# Mutating a nanobody against a Haladaptatus output domain protein

The target is the halobacterial output domain-containing protein from Haladaptatus, possibly a single domain of it.

Target sequence: MSNEDSPNSDDGDPPKGIQLQYDWSSTEPSTAVVETTAQAANCDHRELSPLYDSIDPDAFDAILARTRTNIDTTTSISFTYAGYSVTVHSTGTIHVAPV

Starting nanobody, numbered sequentially rather than by an antibody scheme: QWQLVESGGGLVQAGGSLRLSCTASGFIFRLAHMGWYRQTAGNEREWVAFIFINGNTIYADSVKGRFTISRDNAKNTVYLQMNSLKPEDTAVYYCAALIRRGGYGPSDFDEYWGQGTPVTVSS

Here is the predicted structure of the unmutated complex.
């Protein structure tokens, strides 16, 4: 069991959000955004505002699919959703942090 | 018949700025998600920035903080303000539009592409 550490060092500053890894062949990026944000907010995904209020989920998935065709660069997409800063990477990583 | 016409490309020195414009016709502009892609020789087209119909924006990491996308629905125009340009930004820049077809299902999009406007950033 690891203990919380809060001393005056750099590892005493906990991350302001969460990071999860997804496989885009098995999970749509828009679904991953909602799931990860719900986890960051510690709530059921149905308690979040609809993703469509921030971005069109189908358009987002279409845009990211084109991003995935350029695998030689680290490409990310960032936006605000449900009061969180969301960053989606072409590699499958999603970062969600409070604005 | 739809049309997307890009303008504003050209030759600029590193550190300089350009503003690209893309004027749309033949579809209801306020219902289109608008964006920019770019393509260098021998590579696939890569995403640069998008602005959704609600005004929210997304950017590729390589341009975040340097490029700004905006739209003017009254002029049917989307803009890409490109600041602090680098030789790596040299590409043909393409305007793109995504529109839901007929209001049916969230997976139904028409995709529209411009002809491209070349941008060269000299070192």
């Amino acid at each position: 069991m690891s203990n919380e550490d809060s001393p005056n060092s750099d590892d005493g500053d906990p991350p302001k959000g969460i990071q999860l890894q997804y496989d885009w062949s098995s999970t749509e990026p828009s679904t991953a955004v909602v799931e990860t944000t719900a986890q960051a907010a510690n709530c059921d995904h149905r308690e979040l505002s609809p993703l469509y209020d921030s971005i069109d989920p189908d358009a987002f998935d279409a845009i990211l699919a084109r991003t995935r065709t350029n695998i030689d660069t680290t490409t990310s997409i960032s936006f605000t959703y449900a009061g969180y800063s969301v960053t989606v990477h072409s590699t499958g990583t999603i970062h969600v942090a409070p604005v | 018949q739809w049309q997307l016409v890009e303008s504003g490309g050209g030759l600029v020195q590193a550190g300089g700025s350009l503003r690209l414009s893309c004027t749309a016709s033949g579809f209801i502009f306020r219902l289109a998600h608008m964006g920019w892609y770019r393509q260098t020789a021998g590579n696939e087209r890569e995403w640069v920035a998008f602005i959704f119909i609600n005004g929210n924006t997304i950017y590729a990491d390589s341009v975040k903080g340097r490029f700004t996308i905006s739209r003017d629905n009254a002029k049917n125009t989307v803009y890409l303000q490109m600041n602090s340009l680098k030789p790596e930004d040299t590409a043909v820049y393409y305007c793109a539009a995504l529109i839901r077809r007929g209001g049916y299902g969230p997976s139904d999009f028409d995709e529209y592409w411009g002809q491209g406007t070349p941008v060269t950033v000299s070192s």

Every structure and binding effect here is computed, not measured.

## Candidate 1: Y104R

With Y104R present, the nanobody's predicted hold on the target stays about the same. In the binder's CDR3, Y104 has no steady contact, and the new arginine only grazes target D58 despite their opposite charges. Elsewhere, binder N54 loses its hydrogen bond to the backbone of target D53, and binder K64 loses its bond to target S78. The starting design remains the incumbent, the best so far.

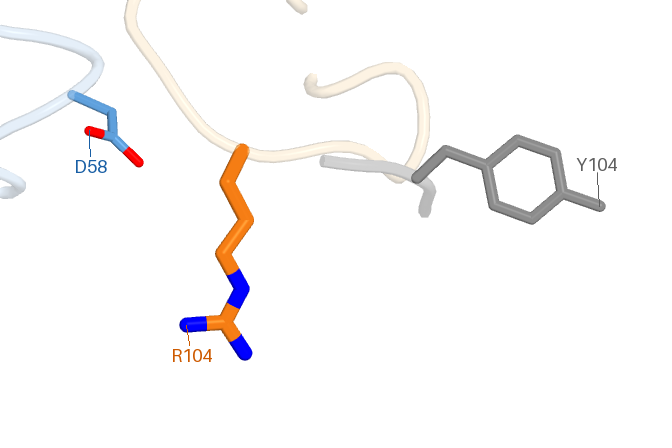
Y104R near target D58, with the old binder laid onto the new pose; close-ups show the old side chain in gray, the new one in orange and target residues in blue. Throughout, dashed lines are the polar contacts of just the one model drawn; a bond that most other predictions lack is treated as absent in the text.

## Candidate 2: H33N/F50M

A look at H33N/F50M finds little movement in predicted binding. In CDR1, H33 hydrogen-bonds to target D56 and rests against target D56 and A59, whereas the smaller asparagine keeps only the A59 contact. In CDR2, methionine takes over the phenylalanine's nonpolar contact with target I63.

Binder F52 gains contact with target D56 and binder N56 with target S54, while binder I58 leaves target I63. These gains and losses may roughly cancel. The incumbent is unchanged.

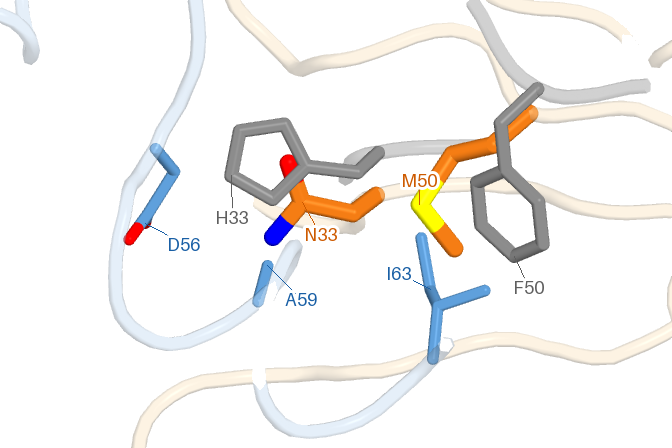
H33N/F50M with target D56, A59 and I63.

## Candidate 3: F52H

F52H makes no clear difference to predicted complex formation. The CDR2 phenylalanine lies against a nonpolar patch formed by target I55, A59 and I63. The more polar histidine finds no steady partner, and the nanobody adopts a different pose. The tie therefore does not show that histidine can do the phenylalanine's job, and the incumbent keeps F52.

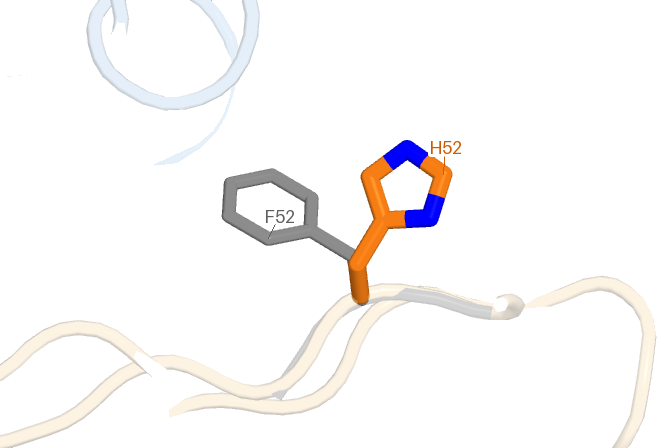
F52H with the old binder laid onto the new pose and no target residue near enough to draw.

## Candidate 4: I28T

Here I28T is examined, and modelled binding is essentially unaffected. Neither isoleucine nor threonine makes steady contact from this CDR1 position, which probably explains the tolerance for a polar group. Other contacts shift: binder F52 meets target D56 and binder D61 hydrogen-bonds to target S78, while binder N54 loses its bonds to the target backbone and binder I58 leaves target I63. The mutation is not kept.

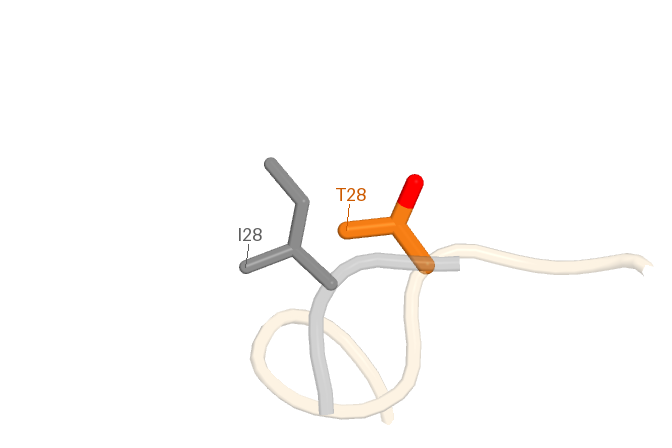
I28T, with no target residue close enough to show.

## Candidate 5: N56T/S107G/E111L

If N56T/S107G/E111L is made, the nanobody is expected to bind about equally well. In CDR2, threonine preserves the asparagine's hydrogen bond to the backbone of target S54 and adds packing against target I55. In CDR3, position 107 has no steady contact before or after, while E111L trades a salt bridge with target R66 for packing against that arginine. Binder F52 also picks up target D56.

The added packing may offset the lost charge pair, but the individual effects cannot be separated. The starting design is still the incumbent.

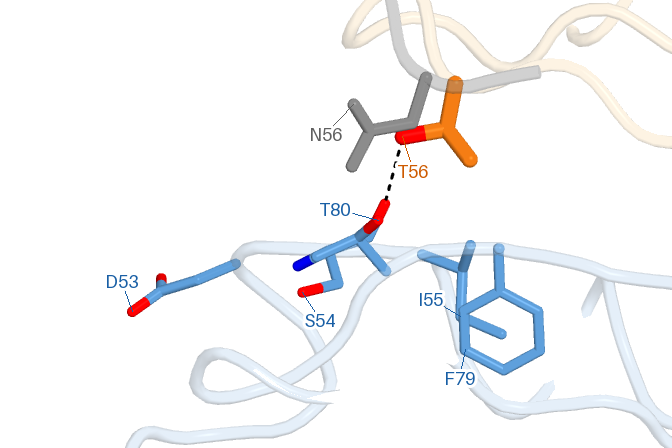
N56T among target D53, S54, I55, F79 and T80.

## Candidate 6: H33N/F50M/R100H

Provided H33N/F50M/R100H is present, the binder's hold is predicted to tighten. In CDR3, R100 forms salt bridges with target D56 and D58, whereas histidine simply sits against D58. Binder N33 keeps the hydrogen bond to target D56 and the contact with target A59, and binder M50 covers target I63. Binder F52, I58 and L98 all lose touch with that isoleucine.

Since H33N/F50M alone is neutral, R100H makes the difference on this background, although it may need the other two mutations. A compact ring may fit this acidic spot better than a long, flexible arginine, whose salt bridges come at a cost in lost hydration and motion. All three mutations enter the new incumbent.

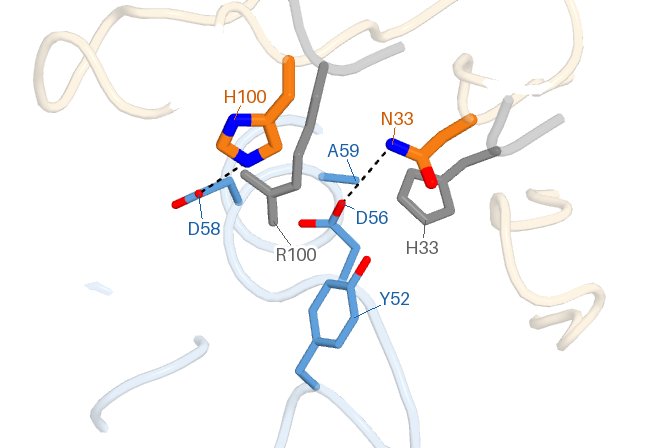
R100H and H33N with target Y52, D56, D58 and A59.

## Candidate 7: I58S

I58S, on inspection, severely impairs predicted binding. The incumbent's CDR2 isoleucine nestles against I77 and F79 on a target strand. With serine, the complex has no reliable modelled arrangement, so there are no new contacts to interpret. A small polar side chain probably cannot cover these hydrophobic residues. The incumbent keeps I58.

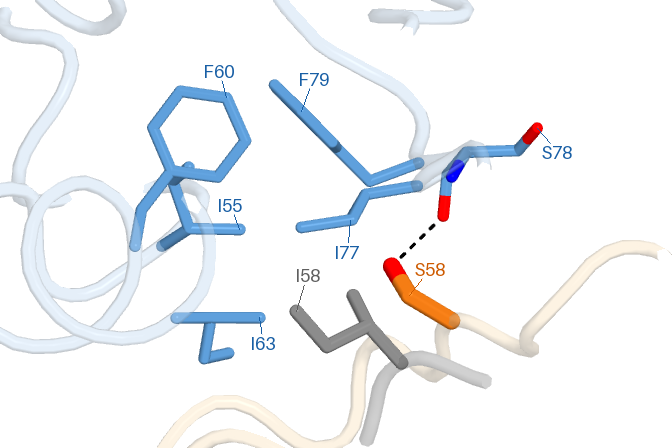
I58S with target I55, F60, I63, I77, S78 and F79.

## Candidate 8: I58N

The computed consequence of I58N for complex formation is a large loss. Asparagine is closer to isoleucine in size, yet the nanobody again cannot be placed with confidence. Its amide would face target I77 and F79, whose side chains offer no hydrogen bonds to replace those with water. This suggests that the position needs nonpolar character as well as volume. The incumbent stands.

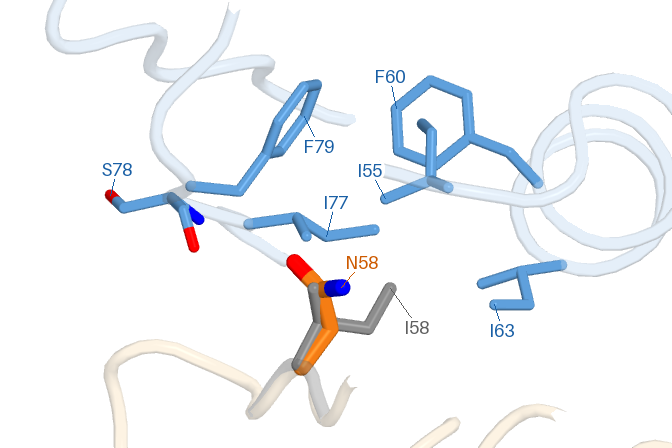
I58N laid onto the earlier design's pose, near target I55, F60, I63, I77 and F79.

## Candidate 9: I58W/H100N

I58W/H100N is examined next, and predicted binding is greatly diminished. The incumbent sets binder I58 against target I77 and F79, and binder H100 against target D58, but the candidate yields no trustworthy pose. Tryptophan is hydrophobic but may be too bulky for the isoleucine's space. Losing the histidine ring could also matter, so neither mutation takes the blame alone. Neither is carried forward.

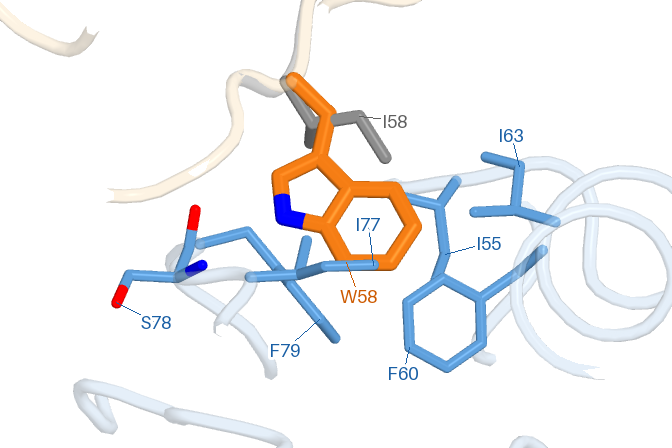
I58W laid onto the earlier design's pose, beside target I55, F60, I63, I77 and F79.

## Candidate 10: M50I/L98Y

If M50I/L98Y is made, the nanobody is predicted to bind far worse. Isoleucine at binder position 50 still touches target I63. In CDR3, L98 contacts target A59, whereas the larger tyrosine meets target I63. Binder N54 and N56 gain hydrogen bonds to the backbone of target Y52 and D53, respectively.

These contacts do not explain the loss. Crowding around target I63 is possible, but either mutation could be responsible, and the incumbent stays as it is.

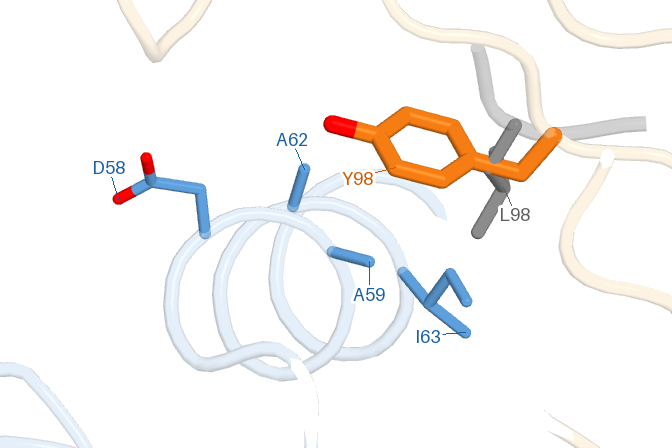
L98Y with target D58, A59, A62 and I63.

## Candidate 11: M50V

With M50V in place, the modelled hold loosens sharply. Valine still reaches target I63, but binder N33 loses its hydrogen bond to target D56, and binder H100 comes away from target D58.

Valine is shorter than methionine and branches next to the backbone, so it may reach target I63 only by disturbing its neighbors' fit. That reading agrees with the loss in the candidate carrying isoleucine, also beta-branched, and with the earlier tolerance of the longer phenylalanine. The incumbent retains M50.

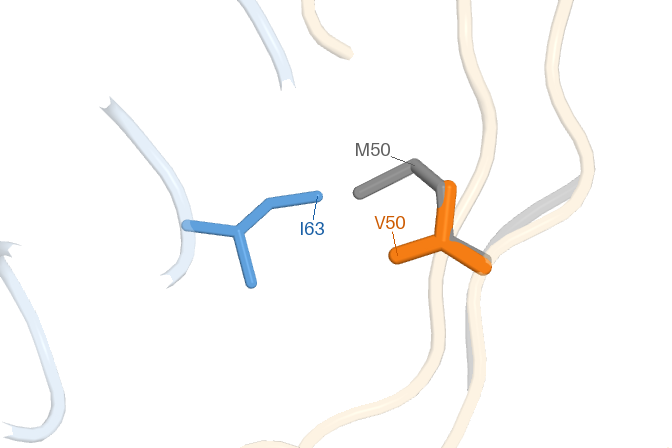
M50V next to target I63.

## Candidate 12: F52H

A second look at F52H, now on the H33N/F50M/R100H background, finds predicted binding badly impaired. Binder F52 here lies against target I55 and D56, and histidine leaves the complex without a dependable pose.

The same mutation is neutral in candidate 3, but there the nanobody changes pose. In both cases phenylalanine seems to support the original arrangement, and perhaps only the starting sequence has a comparable alternative. The incumbent keeps F52.

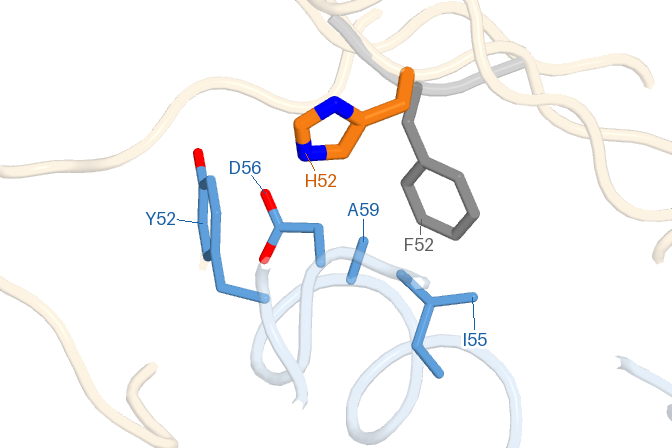
F52H with target Y52, I55, D56 and A59.

## Candidate 13: N33D/Y59D

For N33D/Y59D, the predicted consequence is a loss in complex formation. Binder N33 hydrogen-bonds to target D56 and touches target A59. Aspartate has a similar shape but lacks the amide donor, and it puts a negative charge close to that of target D56. In CDR2, Y59 only brushes target S76 and I77, and its replacement brushes these and target S78.

Charge repulsion is the likelier cause, although the pair does not isolate it. The incumbent takes neither mutation.

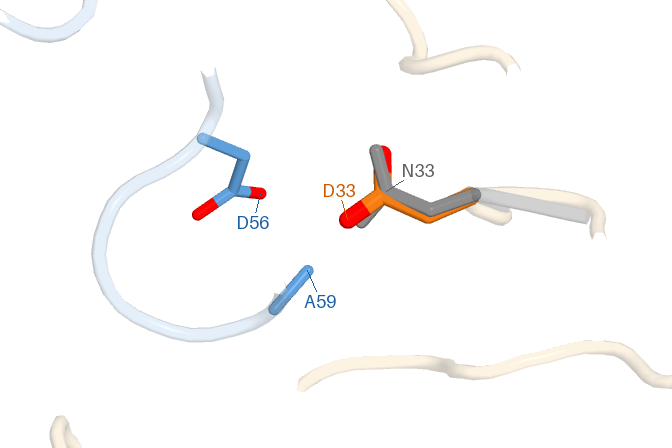
N33D beside target D56 and A59.

## Candidate 14: F109L

Here F109L is examined, and computed binding is enhanced. The CDR3 phenylalanine spans D58, A59 and A62 on a target helix, while leucine touches only D58. The contacts alone do not account for the gain. Leucine may let the loop settle more comfortably against the helix while still offering a nonpolar surface. F109L joins the incumbent.

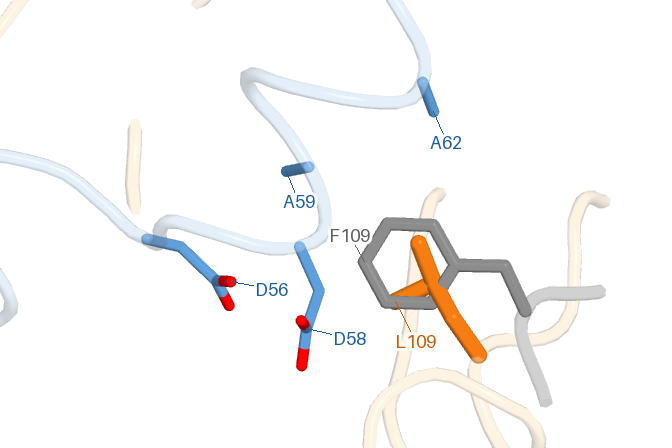
F109L with target D56, D58, A59 and A62.

## Candidate 15: M50F/H100R

If M50F/H100R is made, restoring two starting residues, the nanobody is expected to bind much worse. Phenylalanine contacts target I63 as methionine does. In this incumbent, binder H100 hydrogen-bonds to target D56 and rests on target D58; arginine forms salt bridges with both and still rests on D58. Binder F52 gains target A59, but packing is lost between binder N33 and target D56, and between binder W113 and target R66.

The larger residues may disturb the surrounding fit by more than the salt bridges repay. This agrees with candidate 6, though the two reversions are not separated here. The incumbent is unchanged.

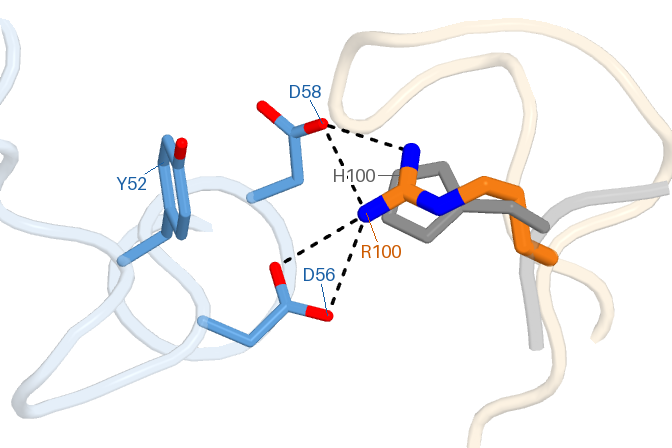
H100R with target Y52, D56 and D58.

## Candidate 16: I53P/Y104R

Provided I53P/Y104R is present, the predicted hold tightens. Binder Y104 has no steady contact, whereas arginine lies against target Y52, and its flat, positive end is generally well suited to an aromatic ring. Binder position 53 has no steady contact as either residue, though proline may stiffen CDR2 in a useful shape.

Y104R alone is neutral on the starting design, so the gain could come from the proline, the arginine in its new surroundings, or both. The pair is carried forward.

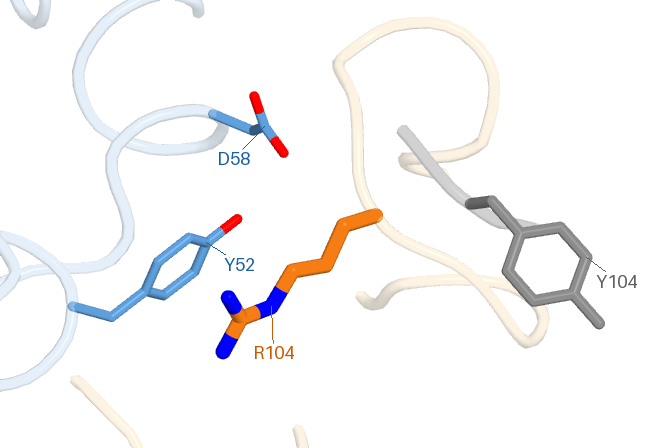
Y104R with target Y52 and D58.

## The resulting design

The best design carries H33N/F50M/I53P/R100H/Y104R/F109L. It is predicted to bind far better than the starting nanobody, with a confidently modelled interface.

Final sequence: QWQLVESGGGLVQAGGSLRLSCTASGFIFRLANMGWYRQTAGNEREWVAMIFPNGNTIYADSVKGRFTISRDNAKNTVYLQMNSLKPEDTAVYYCAALIHRGGRGPSDLDEYWGQGTPVTVSS

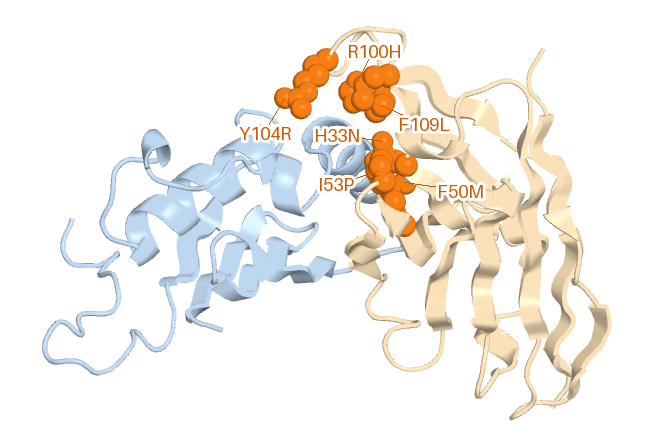
The whole final complex, with the target in pale blue, the binder in pale orange and side chains that differ from the start as orange spheres.

## What this target wants from a binder

The predictions favor well-fitted hydrophobic side chains in CDR2: I58 against target I77 and F79, M50 against target I63, and F52 against target I55. Framework W47 adds cover over target I63 and I77, and binder L98 meets target A59.

Around target D56 and D58, they favor compact residues over salt bridges. Binder N33 and H100 hydrogen-bond to D56, while D58 receives packing from binder L109 and a backbone hydrogen bond from binder G105.

The favored design also bonds binder N54 and N56 to the target backbone around S54, and binder D61 to target T75 and S76. It sets binder Y37, E111 and W113 around target R66, and binder R104 on target Y52, though the separate worth of these contacts is unknown.

The predictions argue most directly against small polar residues at binder position 58, valine at 50 and, in this pose, histidine at 52. Combined mutations also suggest avoiding tryptophan at 58, an acid at 33, a return to arginine at 100, and isoleucine at 50 paired with tyrosine at 98.